A binder for this site on the putative gamma-glutamylcyclotransferase from Rheinheimera faced a mixed chemical problem. Aromatic and aliphatic side chains lay among charged ones, many on loops, so the binder had to cover nonpolar surface while leaving the charges paired or in water.

Target sequence: MAEPTAPTHIFVYGLLTFPEIVSAITGQNFTMVPAVLTGYRRFGLSKSPLDTPVPVLLEDAGYRQTGQLLLDVDAASVAKLDFFEDLDSGHYVKTRVRVEAKGQWFQAFCYSAGPALQPYATGDWQPELVSAAAKADLINRLIPQMLVAIADPVT

Starting minibinder, 91 residues: SDDEEEEEEQEDVTLIYPYVWRELSFRAIHAFRRARRNGGSDREFRKAQRESLRDADELLEKIKEKQGISQRVIDRVRKLFIERLEKLRAQ

Modelled complex:
Amino acid sequence: MAEPTAPTHIFVYGLLTFPEIVSAITGQNFTMVPAVLTGYRRFGLSKSPLDTPVPVLLEDAGYRQTGQLLLDVDAASVAKLDFFEDLDSGHYVKTRVRVEAKGQWFQAFCYSAGPALQPYATGDWQPELVSAAAKADLINRLIPQMLVAIADPVT
Amino acid sequence: SDDEEEEEEQEDVTLIYPYVWRELSFRAIHAFRRARRNGGSDREFRKAQRESLRDADELLEKIKEKQGISQRVIDRVRKLFIERLEKLRAQ
Repeated sequence: MAEPTAPTHIFVYGLLTFPEIVSAITGQNFTMVPAVLTGYRRFGLSKSPLDTPVPVLLEDAGYRQTGQLLLDVDAASVAKLDFFEDLDSGHYVKTRVRVEAKGQWFQAFCYSAGPALQPYATGDWQPELVSAAAKADLINRLIPQMLVAIADPVT
Repeated sequence: SDDEEEEEEQEDVTLIYPYVWRELSFRAIHAFRRARRNGGSDREFRKAQRESLRDADELLEKIKEKQGISQRVIDRVRKLFIERLEKLRAQ
């Protein structure tokens, strides 16, 4: 009875727009479609919590932020993405949103800026700022280490 | 003024500590579990702690250089990381 759950959609705008990063985290490939989130804007960070430039998403009335919508993400994959975003730190927070994609509206969530990162939001961020070496380090070192920790939790 | 940015340093601690823990926690967990498999002696736990602190010092030096973080902030983040390692040891 409790097994079926409604599918979850996730609006992504930063590192998770790279399908290979999502695949490394979740072990799966999800449909990604172009999407627009109104009322939020993507910024760079003047101080990054990672060894690569990463963005944040902040409320900005009337702004139309482009990104991708990950469709039909299963609960286990959502848990892995939540862990990757380090929700425990409060740097990013899980925010319920409505996004437009393919001419329709979707209920989704996104990882928006928490209070700790908001003061550092500045400038523009584009995917091209993430070097091939930084992406390889995430995929081959950090994410595998994360997955081992998740699979074998501390008592 | 060049010397009284105490609030900025606290903001830097708030930003950097969770990243240091996130980046290093998986390796620390494995080191302490290995110590338990090797008998769980104080010597084995101190070895695990030394390995974890070596990793942290390498990462903190990289962050300091790349982001211009003061040594005072580095020292405070290191102290917080040590406190977290003590909790792992107690598990």

All structures and outcomes described here came from computation, and none was measured. The binder's first helix supplied most of the starting interface, running from target K47 and Y120 past F83 to D152. Each mutant was compared with the reference, meaning the best design up to that point.

## Mutant 1: R22→M and I29→D

In the binder's first helix, R22 had hydrogen-bonded to the backbone of target F84, while I29 had no consistent partner. With R22→M and I29→D together, the mutant scored far below the starting design and was discarded. The model could not place it reliably on the target. Losing the hydrogen bond or bringing a carboxylate near nonpolar surface might have been responsible, but the two effects could not be separated.

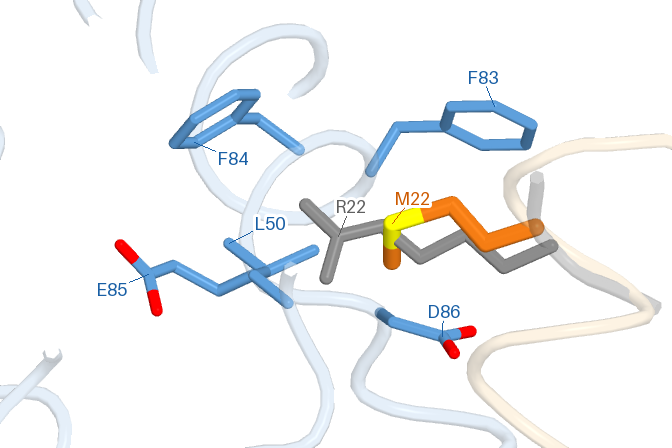
Binder R22→M, overlaid on the earlier pose near target L50, F83, F84, E85 and D86, with the old side chain gray, the new one orange and target residues blue. Throughout, dashed lines are the polar contacts of just the one model drawn; some don't hold up in repeat predictions, and the text doesn't count them.

## Mutant 2: E8→Q

E8→Q removed a negative charge from the binder's acidic N-terminal stretch, where E8 had made no lasting target contact. The predicted effect was large and positive, and this mutant became the reference. Q8 only grazed target K47, but the binder shifted. Its E11 exchanged a hydrogen bond with target Y120 for one with S46, and its T14 and L15 met target A116 and L45, respectively. Binder R22 lost its bond to target F84, while binder R27 no longer lay near the like charge of target R141. The benefit probably came through this repositioning.

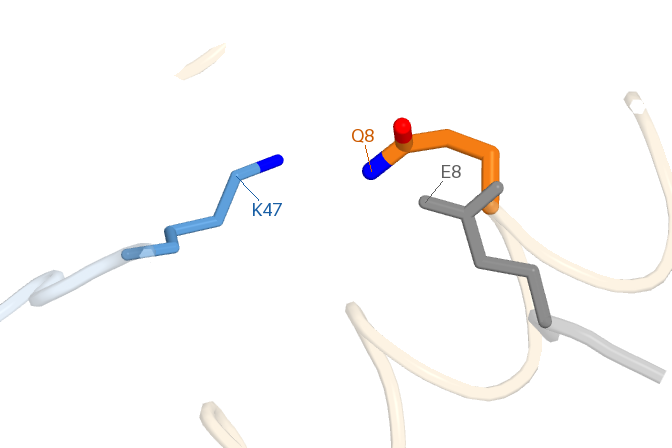
Binder E8→Q beside target K47.

## Mutant 3: T14→V and E23→A

Binder T14 had rested against target A116 and Y120, and binder E23 had formed a salt bridge with target R141. On combining T14→V and E23→A, the modelled interface deteriorated sharply, and neither change was kept. V14 retained only Y120, A23 scarcely reached the target, and binder D12 lost its salt bridge to target K47. Lost charge pairing was a plausible cause, although the valine, a poor helix former, could have contributed.

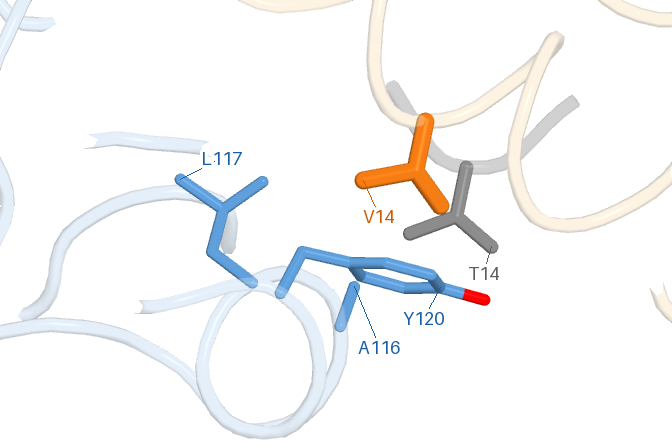
Binder T14→V with target A116, L117 and Y120.

## Mutant 4: S25→R

S25→R put a long, positive side chain at a first-helix position that had no regular contact with the target. The mutant outperformed the reference in silico and replaced it. R25 hydrogen-bonded to the backbone of target F83 and F84 and formed a salt bridge with D86. That aspartate also gained a hydrogen bond from binder W21 and lost its pairing with binder R84. Arginine apparently spanned a gap that serine could not.

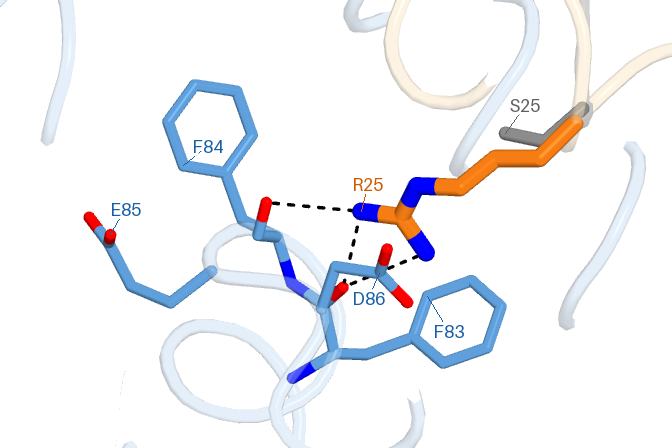
Binder S25→R with target F83, F84, E85 and D86.

## Mutant 5: K66→E and Q67→H

On the binder's second helix, K66 had paired with target D51, and Q67 had touched target P49 and hydrogen-bonded to its backbone. K66→E with Q67→H scored about level with the reference, which stayed in place. E66 lost the salt bridge, while H67 kept the backbone bond and leaned on target L50. Either the bridge mattered little or new packing, including binder I69 against target P49, offset its loss.

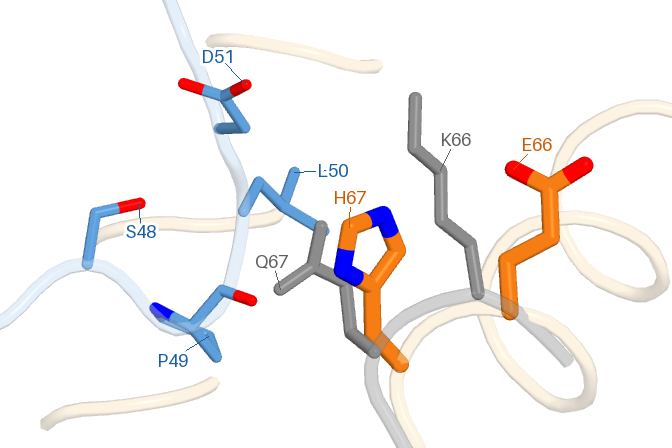
Binder K66→E and Q67→H near target S48, P49, L50 and D51.

## Mutant 6: Q49→R

Binder Q49, also on the second helix, had no persistent target contact. Q49→R left predicted binding essentially unchanged and was not adopted. Binder R33 gained a contact with target V154, but the new arginine found no partner, presumably because it lay too far from the interface.

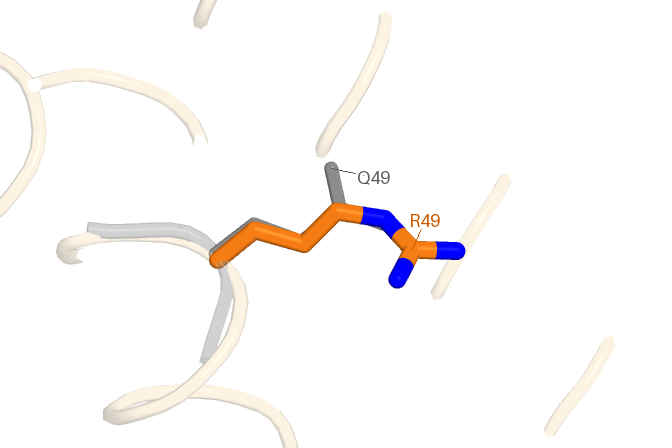
Binder Q49→R, with no target residue close enough to draw.

## Mutant 7: K66→R

K66→R exchanged one positive group for another at the binder's salt bridge with target D51. The predicted effect was neutral, so lysine remained. Arginine formed the same bridge, and its broader charged group seemed to add nothing.

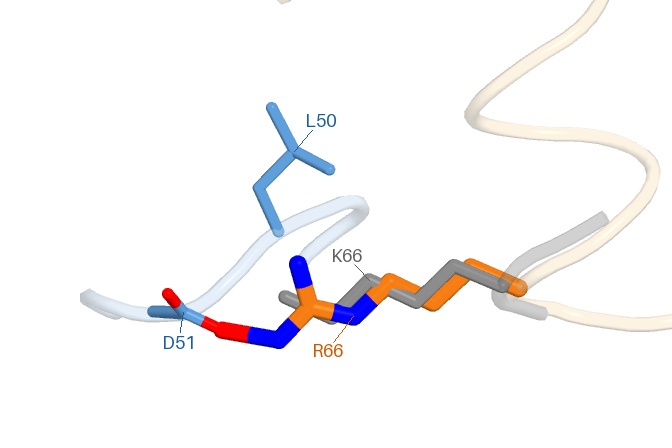
Binder K66→R beside target L50 and D51.

## Mutant 8: R22→F

In the reference, binder R22 only brushed target V54 and L142. R22→F made the design less likely to bind, by the model, and was rejected. The ring nevertheless packed against target F84 and L142, so the contacts did not explain the decline. A flexible, positive side chain may have suited this position better, a reading also compatible with mutant 1.

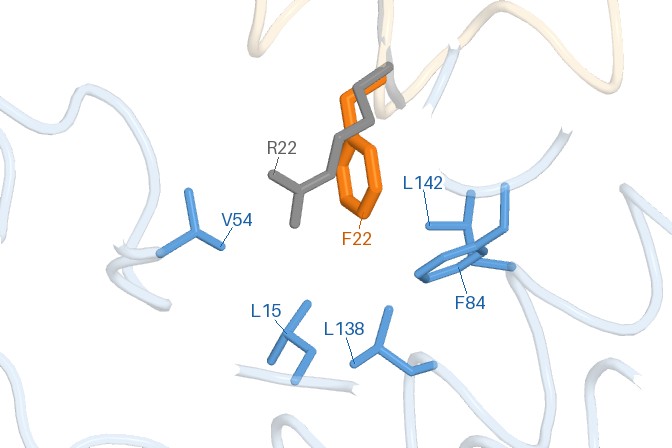
Binder R22→F among target L15, V54, F84, L138 and L142.

## Mutant 9: Q67→M

Q67→M removed the binder amide that had hydrogen-bonded to the backbone of target P49. The mutant roughly matched the reference in silico and was set aside. Methionine lay along target K47, S48 and P49, suggesting that packing could substitute for this bond.

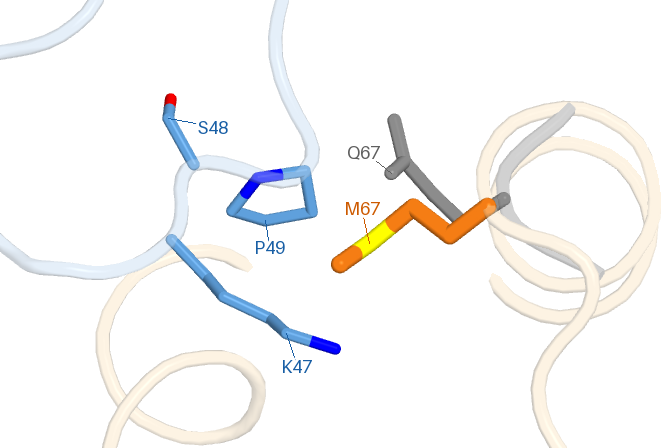
Binder Q67→M with target K47, S48 and P49.

## Mutant 10: E7→A and P18→F

Within the binder's first helix, E7 had lacked a stable partner and P18 had touched target H91. With E7→A and P18→F, the modelled interface improved, and both changes entered the reference. A7 remained unengaged, whereas F18 settled among target L45, V54, H91, Y92 and L117. Binder Y19 gained a hydrogen bond to the backbone of target V54, although binder R25 lost its salt bridge to target D86 and its bond to F83. Filling a largely nonpolar pocket and removing a helix-disrupting proline were both plausible benefits, but a contribution from E7→A could not be excluded.

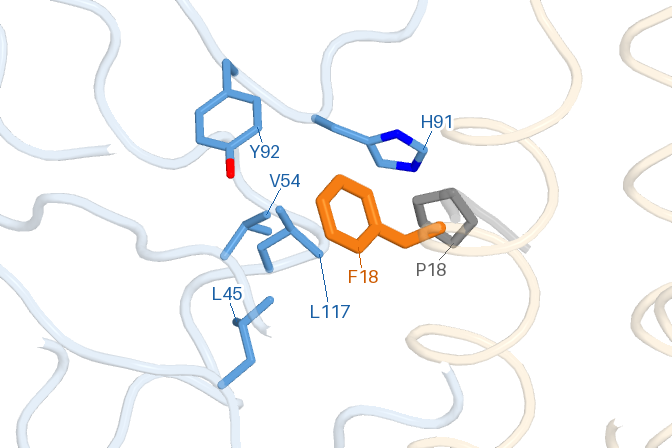
Binder P18→F among target L45, V54, H91, Y92 and L117.

## Mutant 11: F18→L

F18→L shrank the binder side chain that touched target L45, V54, H91, Y92 and L117. The mutant was about as likely to bind, by the model, and F18 was retained. Leucine reached only H91 and L117, while binder R25 regained its bond to the backbone of target F83. The ring's wider contacts thus appeared dispensable, and a nonpolar residue compatible with a helix might have been enough.

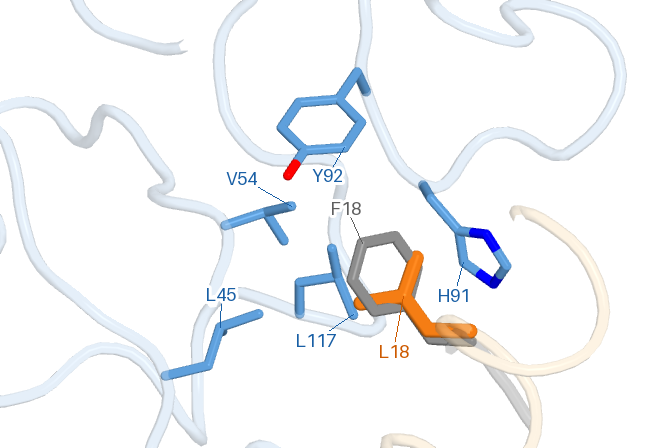
Binder F18→L with target L45, V54, H91, Y92 and L117.

## Mutant 12: R27→Q

Binder R27, on the first helix, had lain against target Q145. After R27→Q the modelled interface was neither better nor worse, and the reference stood. Glutamine preserved that contact, which evidently needed no positive charge. New hydrogen bonds from binder H30 and R33 to target D152 brought no clear advantage.

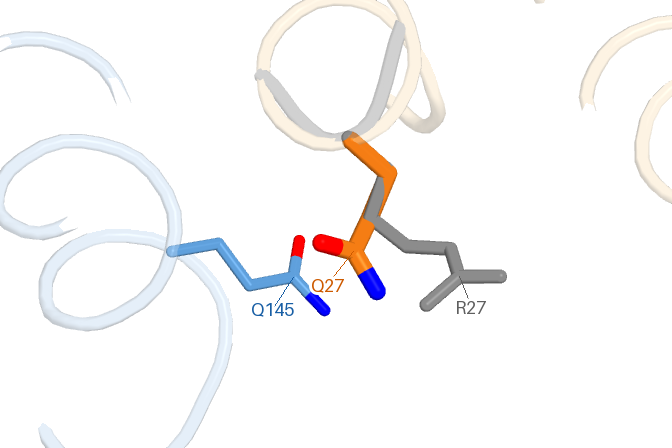
Binder R27→Q beside target Q145.

## Mutant 13: D12→E

D12→E lengthened the first-helix acid that formed a salt bridge with target K47. The mutant scored close to the reference and was not carried forward. E12 still touched K47 without the bridge, and binder Y19 gained a hydrogen bond to target S46's neighbor on the same loop, S48. This ion pair was probably either minor or readily compensated.

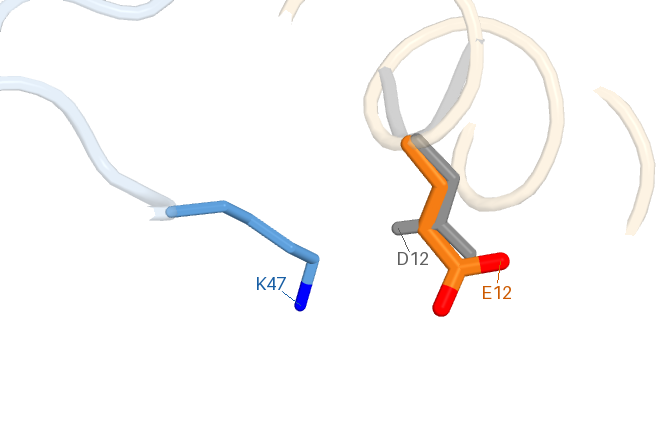
Binder D12→E beside target K47.

## Mutant 14: Q91→H

The binder's C-terminal residue, Q91, had hydrogen-bonded to target D88. Q91→H had a negligible predicted effect, and glutamine stayed. Histidine held no steady contact, while binder R84 packed against D88. A bond from a presumably mobile chain end may have been worth little.

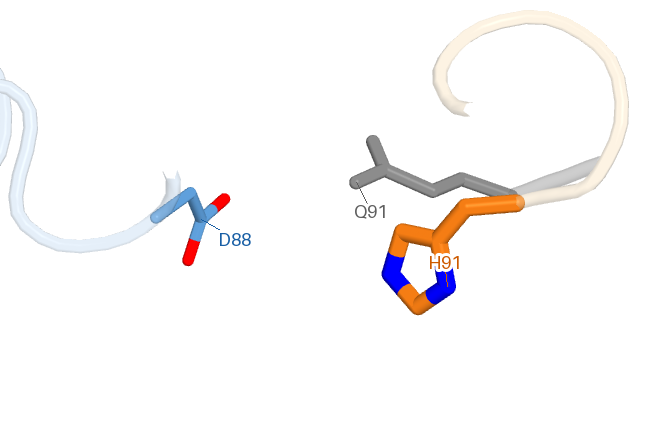
Binder Q91→H near target D88.

## Mutant 15: I16→L and F18→M

Binder I16 had rested on target P49, and binder F18 had occupied the pocket between target L45 and L117. Together, I16→L and F18→M performed much like the reference in silico and did not displace it. L16 kept the P49 contact, while M18 touched only target H91 and L117. Binder R25 recovered its bonds to target F83 and D86, perhaps balancing the reduced packing.

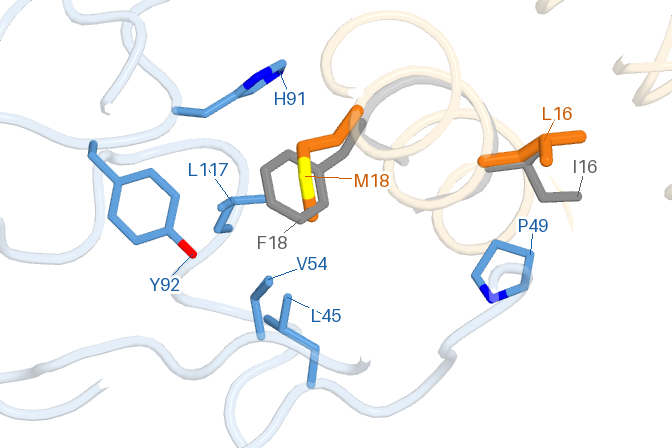
Binder I16→L and F18→M with target L45, P49, V54, H91, Y92 and L117.

## Mutant 16: Q10→E

Q10→E added a negative charge where the binder's first helix skimmed target Y120. Predicted binding hardly moved, and the change was dropped. Glutamate made the same glancing contact, consistent with a position that remained mostly in water.

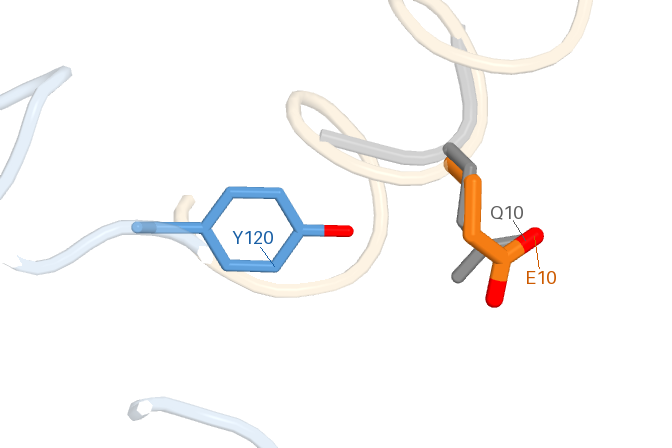
Binder Q10→E beside target Y120.

## What the predictions favored

The best design was mutant 10, which carried E7→A, E8→Q, P18→F and S25→R. It scored far above the start, and its interface was predicted with confidence.

Final sequence: SDDEEEAQEQEDVTLIYFYVWRELRFRAIHAFRRARRNGGSDREFRKAQRESLRDADELLEKIKEKQGISQRVIDRVRKLFIERLEKLRAQ

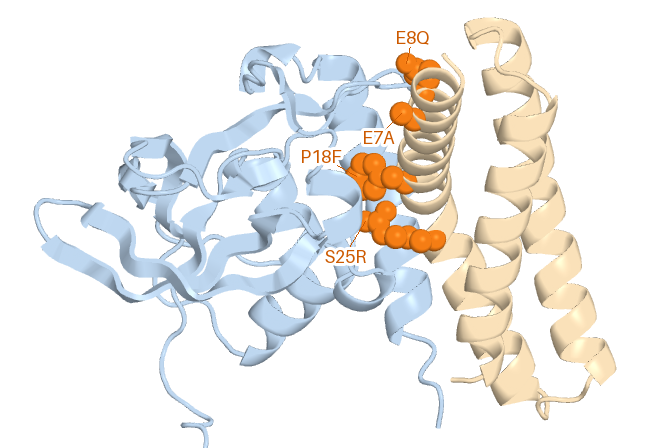
The final complex, with the target pale blue, the binder pale orange and side chains that differ from the start as orange spheres.

The predictions favored a long helix with a nonpolar face. Binder L15 covered target L45 and Y120, binder Y19 lay along the target loop from S48 to V54, and binder F26 and I29 met the patch around target F83, although none of these was changed alone. Binder position 18 suited a sizeable hydrophobic residue, with phenylalanine, leucine and methionine serving similarly.

Around that face, the model preferred neutral glutamine to glutamate at binder position 8, and arginine at 25 to reach the target backbone near F84 and D86. It was largely indifferent to the changes tried at binder positions 10, 12, 16, 27, 49, 66, 67 and 91.

The predictions argued against an aromatic replacement for binder R22. They also favored keeping binder T14 against target A116, an acid at binder position 23 opposite target R141, and a nonpolar residue rather than an acid at binder position 29, although these cautions rested on paired changes.